The target was a four-helix bundle protein from a Flavobacteriales bacterium, and the sequence used may be one domain of it. The site lay mainly along the exposed face of a helix near its C-terminus.

Target sequence: MADERKYDLDDRCVEFGAAIVTFTNQMPKSIAGLHLAKQLLRSGTAAALHYGEVQGAESTADFIHKMRLALKELRESRNNMRVQARAKLMDLSEEKNAWLLKESSELIAIFSTSIKTAERNRKDGRSKL

Starting minibinder, 66 residues: MSREEALEVIIKFIEKNMPGLSESTIKEIVEALAEDDEAVELVAEVASEDLDAEELREAVEDLRAQ

Predicted complex (target, then binder):
């Protein structure tokens, strides 16, 4: 298997987005529920869209930029879900909801560490020139 | 512990708490852990158990001490 393939996260981001769509469709129609659902739907699906563009990155700088866009959406999604859990709009005792929150944390760790490594390697390569 | 032992602990943590990752992604995570304190906190937050997070932090300290 090609271990450096830029698509190793693609299916995970798509599945995350799909699960967000399912969750938001079931949320209550209160003012807070509709507001948070709309925001979560946007951020949770947008991560997959940004990561899809990573395969077209033309440089290390472009790769880092596109990864940061996805990371921003993942952080927003996680914090939205944290707010919903505290407001009792998301029941974390349910396995599928716990998975959503856990998956967001895993994706954030992956994107953040990949960006940090790419940034470090770009800096070191530049200093050697 | 030795560098090799510390790496094994870190890799087992990742396999347990972040399953399904490619070898290259695991390598990127390990490289970040060796150099970046924020990376350690982000990865430790994924742990299902507090003991796993503690073991990760100890292994990273040992890795960095090499």
């Amino acid at each position: 298997m090609a271990d450096e393939r830029k698509y190793d996260l693609d299916d995970r981001c798509v599945e995350f987005g799909a699960a967000i769509v399912t969750f938001t469709n079931q949320m209550p129609k209160s003012i807070a529920g509709l507001h948070l659902a709309k925001q979560l739907l946007r951020s949770g699906t947008a991560a997959a869209l940004h990561y899809g563009e990573v395969q077209g990155a033309e440089s290390t700088a472009d790769f880092i930029h596109k990864m940061r866009l996805a990371l921003k959406e993942l952080r927003e999604s996680r914090n939205n879900m944290r707010v919903q859990a505290r407001a009792k709009l998301m029941d974390l005792s349910e396995e599928k909801n716990a998975w959503l929150l856990k998956e967001s944390s895993e994706l954030i760790a992956i994107f953040s560490t990949s960006i940090k490594t790419a940034e470090r390697n770009r800096k070191d390569g530049r200093s050697k020139l | 512990m030795s560098r090799e032992e510390a790496l094994e602990v870190i890799i087992k943590f990742i396999e347990k708490n972040m399953p399904g990752l490619s070898e290259s992604t695991i390598k990127e995570i390990v490289e970040a852990l060796a150099e970046d304190d924020e990376a350690v906190e982000l990865v430790a937050e994924v742990a299902s158990e507090d003991l796993d997070a503690e073991e990760l932090r100890e292994a990273v300290e040992d890795l960095r001490a090499q």

The starting binder covered the target from K102 to R120, a stretch with nonpolar and small polar residues in the middle and charged ones at either end. All structures and binding effects described here were computed, not measured. Each candidate carried one or more binder replacements made on the parent sequence, meaning the best design up to that point.

## Candidate 1: V46Q

V46Q replaced a valine in binder helix 3 that rested against target S105 and E106. The predicted binding outlook was negative, and the parent sequence was kept. The candidate could not be placed reliably on the target, so the glutamine's contacts were unknown. A long, flexible side chain may have fitted this spot less well than a short, branched one.

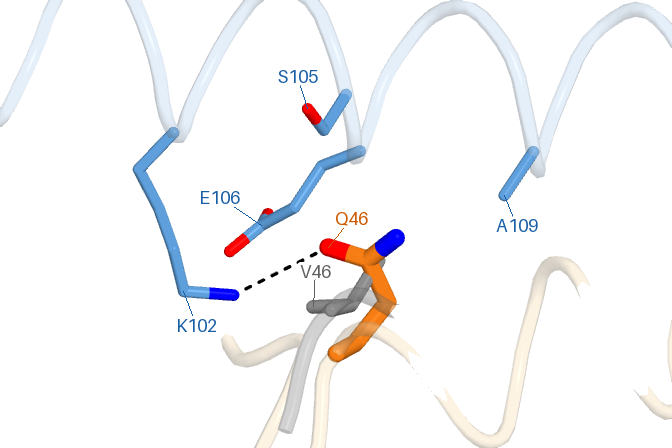
V46Q beside target K102, S105, E106 and A109, with the old side chain in gray, the new one in orange and target residues in blue. Only one of the repeated predictions is pictured each time, with dashes for its possible hydrogen bonds; the text follows the consensus of the predictions, so the two can differ.

## Candidate 2: E23N

E23N changed a glutamate in binder helix 2 that had no consistent contact with the target. Predicted affinity stood far below that of the parent sequence, and no dependable binding arrangement emerged. Contacts did not explain the loss, although asparagine favors helices less than glutamate does and might have unsettled the binder's fold.

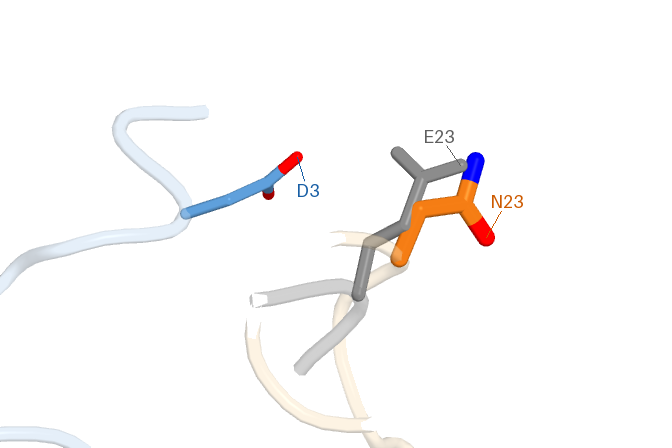
E23N laid onto the parent sequence's pose, with target D3 drawn.

## Candidate 3: M18Q/E28Q

M18Q/E28Q altered a binder loop methionine that lay against target I110 and a helix 2 glutamate that hydrogen-bonded to target S114 and T117. The computed verdict was a greatly impaired binder, with no trustworthy model of the complex. Making a hydrophobic contact polar was a plausible cause, but its effect could not be separated from the loss of charge at position 28.

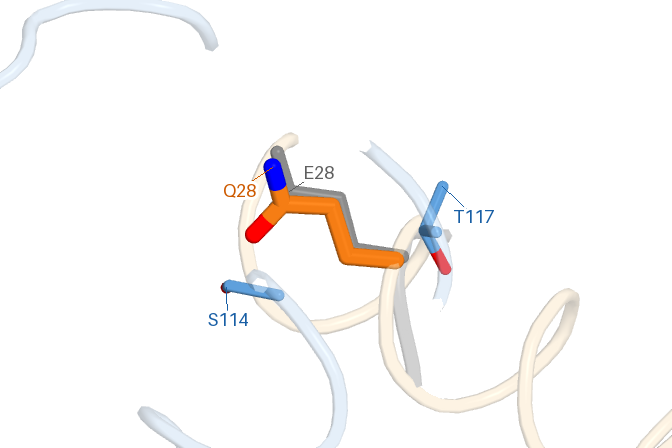
E28Q laid onto the parent sequence's pose, near target S114 and T117.

## Candidate 4: M18K

M18K changed only the loop methionine that touched target I110. Predicted affinity for the target was sharply reduced, and the binder's position became uncertain. Lysine has a similar reach to methionine but ends in a charge that is costly to shield from water. Together with the previous candidate, this suggested that position 18 needed a nonpolar side chain.

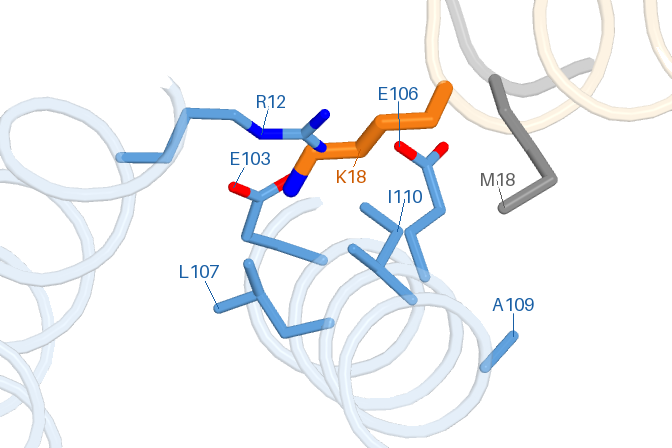
M18K laid onto the parent sequence's pose, among target residues including R12, E106, A109 and I110.

## Candidate 5: E35F

E35F replaced a glutamate in binder helix 2 that lay against target R120 and formed a salt bridge with it. The predicted outlook was strongly positive, and this candidate became the parent sequence. The phenylalanine packed against both K116 and R120 of the target. Lysine and arginine carry their charges on long hydrocarbon stems, and covering these with a ring was probably worth more than an exposed salt bridge, which competes with water.

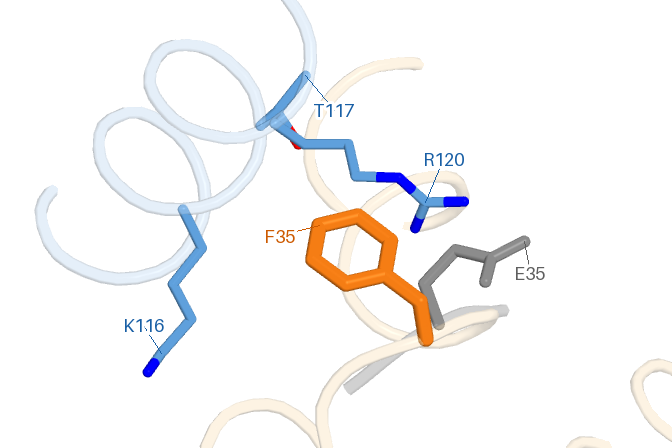
E35F with target K116, T117 and R120.

## Candidate 6: G20V/E28T/I29T

G20V/E28T/I29T changed a binder loop glycine with no regular target contact and two helix 2 residues: E28, bonded to target S114 and T117, and I29, which touched target T113. Computed affinity fell below that of the parent sequence, so all three were dropped.

Binder T28 still met S114 and T117 but lost the S114 hydrogen bond, while T29 stayed against T113. V20 only grazed target R12, although binder P19 gained a backbone hydrogen bond to it and F35 reached T117. The lost bond, a smaller nonpolar surface at 29 or a stiffer loop could each have outweighed those gains.

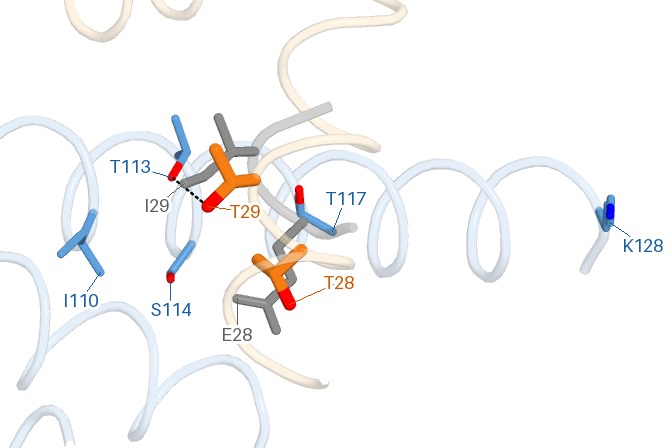
E28T and I29T with target I110, T113, S114, T117 and K128.

## Candidate 7: E23R/V46T

E23R/V46T changed binder E23, which had no lasting target partner, and V46, which sat against target S105 and E106. The predicted verdict was an improved binder, and both replacements were carried forward.

R23 made no consistent contact either, and T46 rested on target E106. Unlike glutamine, threonine keeps valine's compact shape, and its hydroxyl may have suited these polar neighbors. Arginine, unlike asparagine, is comfortable in a helix. Neither replacement was tested alone, so neither could take the credit.

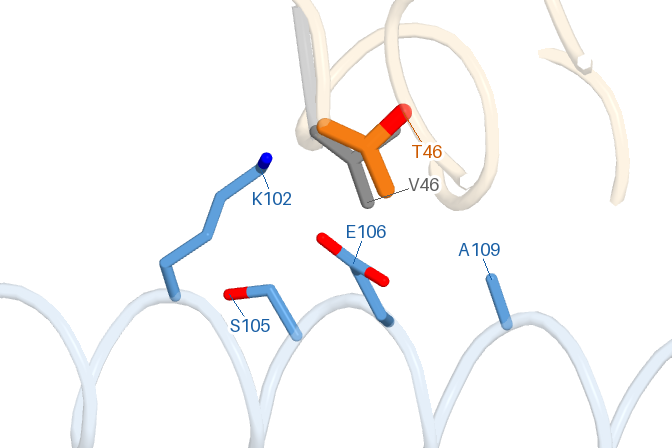
V46T with target K102, S105, E106 and A109.

## Candidate 8: E31S/D36Q

E31S/D36Q shortened a binder helix 2 residue that leaned on target T117 and neutralized a loop aspartate that formed a salt bridge with target K116. Modelled affinity was greatly reduced, and the parent sequence stayed. No reliable complex was obtained, but lost packing on T117, lost charge pairing with K116, or both could have been responsible.

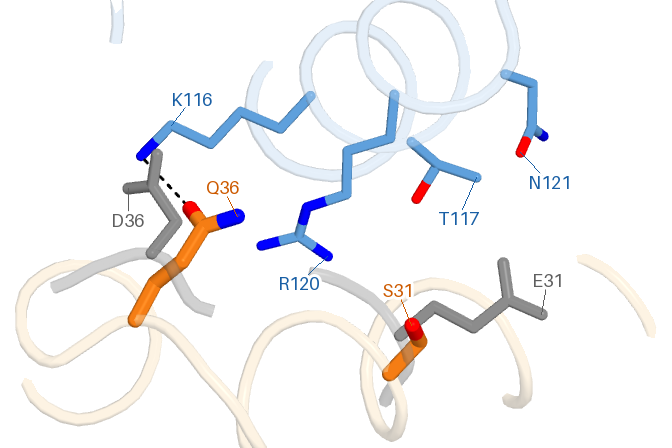
E31S and D36Q with target K116, T117, R120 and N121.

## Candidate 9: T25V

T25V exchanged a hydroxyl for a methyl group on a binder helix 2 residue that only brushed target I110. The predicted outlook was neutral, and the replacement was not adopted. Valine touched I110 just as lightly, so the position was probably too peripheral for extra hydrophobicity to matter.

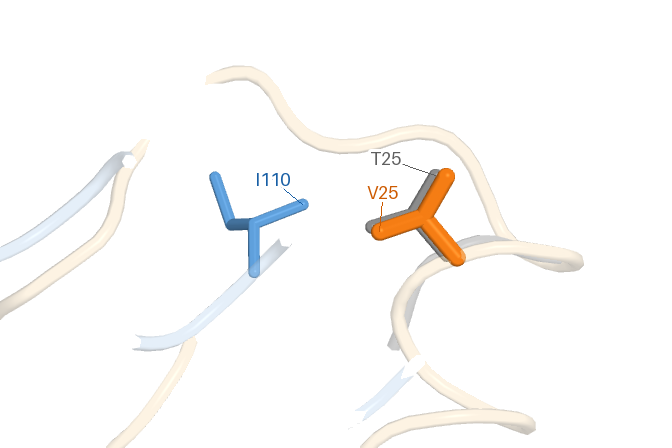
T25V beside target I110.

## Candidate 10: F35Y/L42D/L51I

F35Y/L42D/L51I changed the binder ring that covered target K116 and R120, a helix 3 leucine that touched target A109, and a helix 4 leucine with no stable target contact. Predicted affinity stood above that of the parent sequence, and all three replacements were kept.

Y35 remained against R120 and added a hydrogen bond to the backbone of K116. D42 formed a salt bridge with target R75, packed against I108 and S112, and hydrogen-bonded to S112, while I51 found no partner. Elsewhere, binder M18 gained contact with A109, and binder E38 and A39 stopped packing against K116. The new polar bonds at 35 and 42 were the likeliest source of the gain, though their shares were unknown.

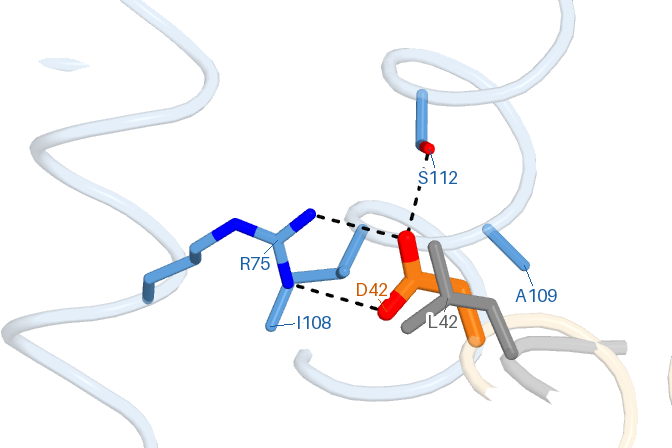
L42D with target R75, I108, A109 and S112.

## Candidate 11: D36E/E38Q

D36E/E38Q altered two binder acids, in a loop and in helix 3, that each formed a salt bridge with target K116. Expected affinity was reduced, and the pair was discarded. E36 still touched K116, but both salt bridges disappeared, as did the hydrogen bond from binder Y35. Q38 only skimmed target R75 and S112, and binder D42 picked up A109. Because E36 kept its charge yet lost its bridge, side-chain length appeared to matter too.

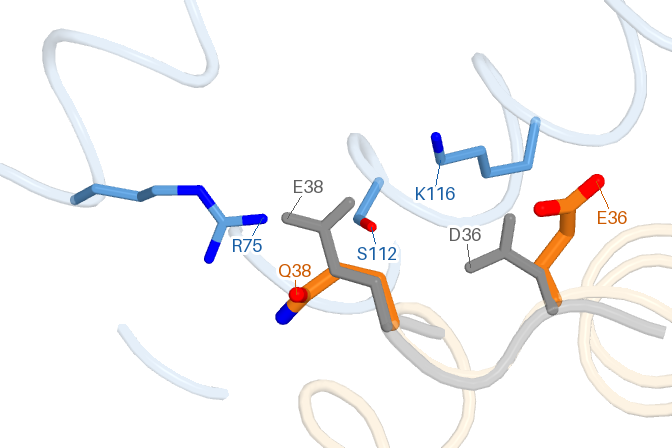
D36E and E38Q with target R75, S112 and K116.

## Candidate 12: L21E/T46Y

L21E/T46Y replaced a binder loop leucine that lay on target I110 and the helix 3 threonine, which in this parent sequence touched target S105 and E106. The computed verdict was a severely impaired binder, with no well-defined placement. A charge beside nonpolar I110 and a large ring at a position that had favored small residues were both plausible causes.

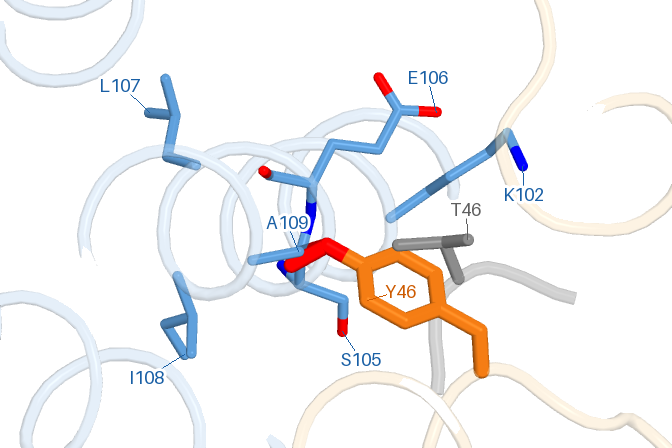
T46Y with target residues including K102, S105, E106 and A109.

## Candidate 13: D42R

D42R reversed the charge of the binder aspartate that paired with target R75 and contacted I108 and S112. The predicted outlook was strongly negative. The arginine touched target A109 but brought its positive charge close to R75. Binder E45 also lost a salt bridge with target R78, and binder E31 lost contact with T117. This single replacement pointed to charge repulsion, which neither leucine nor aspartate would have suffered here.

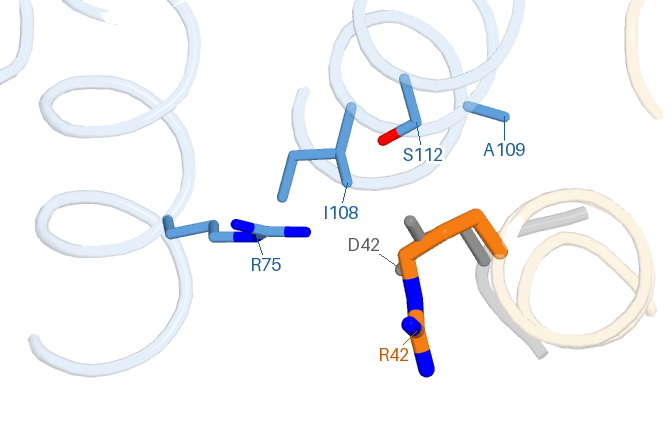
D42R with target R75, I108, A109 and S112.

## Candidate 14: A32E/Y35W/D42Y

A32E/Y35W/D42Y enlarged three binder residues: helix 2 A32 against target T113, Y35 against K116 and R120, and D42 against R75, I108 and S112. Predicted affinity stood far below that of the parent sequence, and the new contacts could not be determined. Crowding at any of the three, or loss of the R75 salt bridge, could have explained the drop.

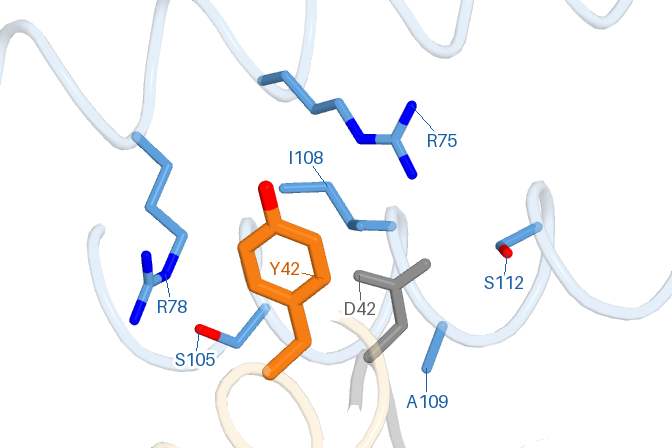
D42Y with target residues including R75, R78, I108 and S112.

## Candidate 15: N17H/I29M/A39R

N17H/I29M/A39R changed one residue in each of the binder's first three helices. N17 made a backbone hydrogen bond to target K102, I29 rested on T113, and A39 lightly touched S112 and T113. The modelled verdict was a much weaker binder, without a credible bound structure. An arginine near target R75 and K116 might have brought both crowding and repulsion, but the other replacements could not be cleared.

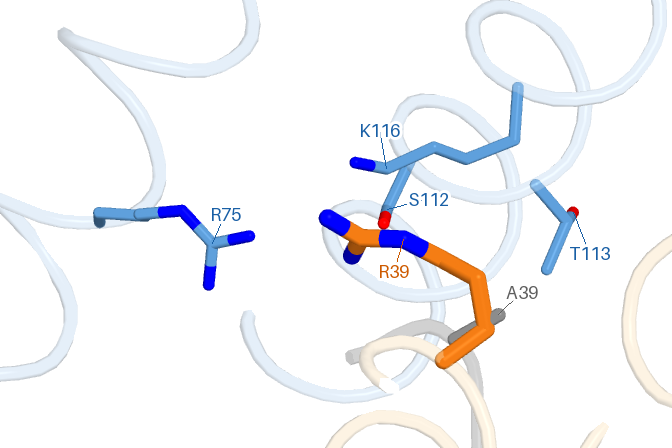
A39R laid onto the parent sequence's pose, with target R75, S112, T113 and K116.

## Candidate 16: E28N/E49S

E28N/E49S removed two binder acids. E28 hydrogen-bonded to target S114 and T117 and by now also paired with K128, whereas loop residue E49 had no persistent contact. Predicted affinity was essentially unchanged, and the parent sequence was retained. N28 kept only the packing and backbone hydrogen bond with T117, and S49 gained no partner. The S114 and K128 bonds therefore seemed dispensable, unless E49S had offset their loss.

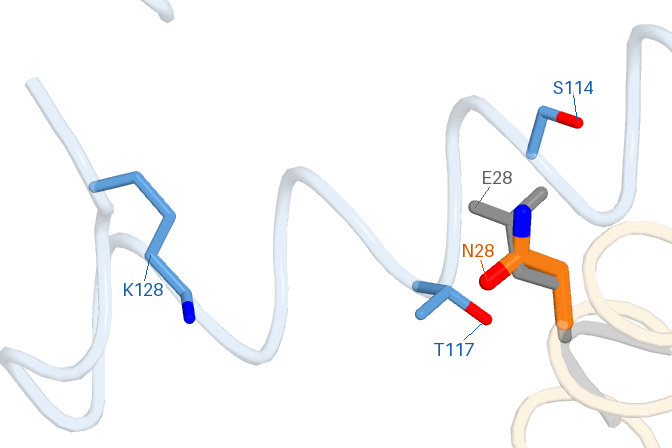
E28N with target S114, T117 and K128.

## The final design and what the target favored

The best design was candidate 10, which carried E23R/E35Y/L42D/V46T/L51I relative to the start. It was predicted to bind far better than the starting binder, and its interface was modelled with confidence.

Final sequence: MSREEALEVIIKFIEKNMPGLSRSTIKEIVEALAYDDEAVEDVAETASEDIDAEELREAVEDLRAQ

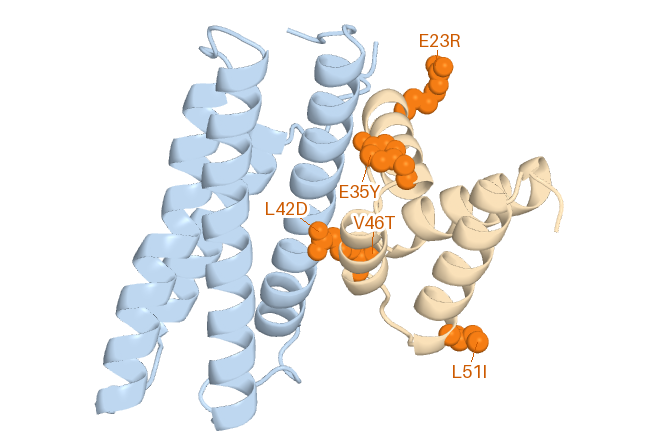
The final complex, with the target in pale blue, the binder in pale orange and side chains that differ from the start as orange spheres.

The predictions favored an aromatic ring at binder position 35, against target K116 and R120, and this was the only gain traced to a single replacement. They also favored acids facing the target's basic residues: D36 and E38 at K116, D42 at R75, and E45 at R78. In the middle of the site, the preferred designs kept nonpolar M18 and L21 on target I110, and I29 and small A32 on T113. Binder E28 and E31 lay along T117, with some apparent freedom at 28, while position 46 suited a compact, branched residue beside S105 and E106.

The predictions disfavored a positive charge at binder position 18 or 42, glutamine at 46, and asparagine at 23 despite its lack of target contact. Less certainly, because the replacements came in groups, they argued against polar residues over I110, disturbing the acids around K116, and bulky side chains at binder positions 32, 39 and 46.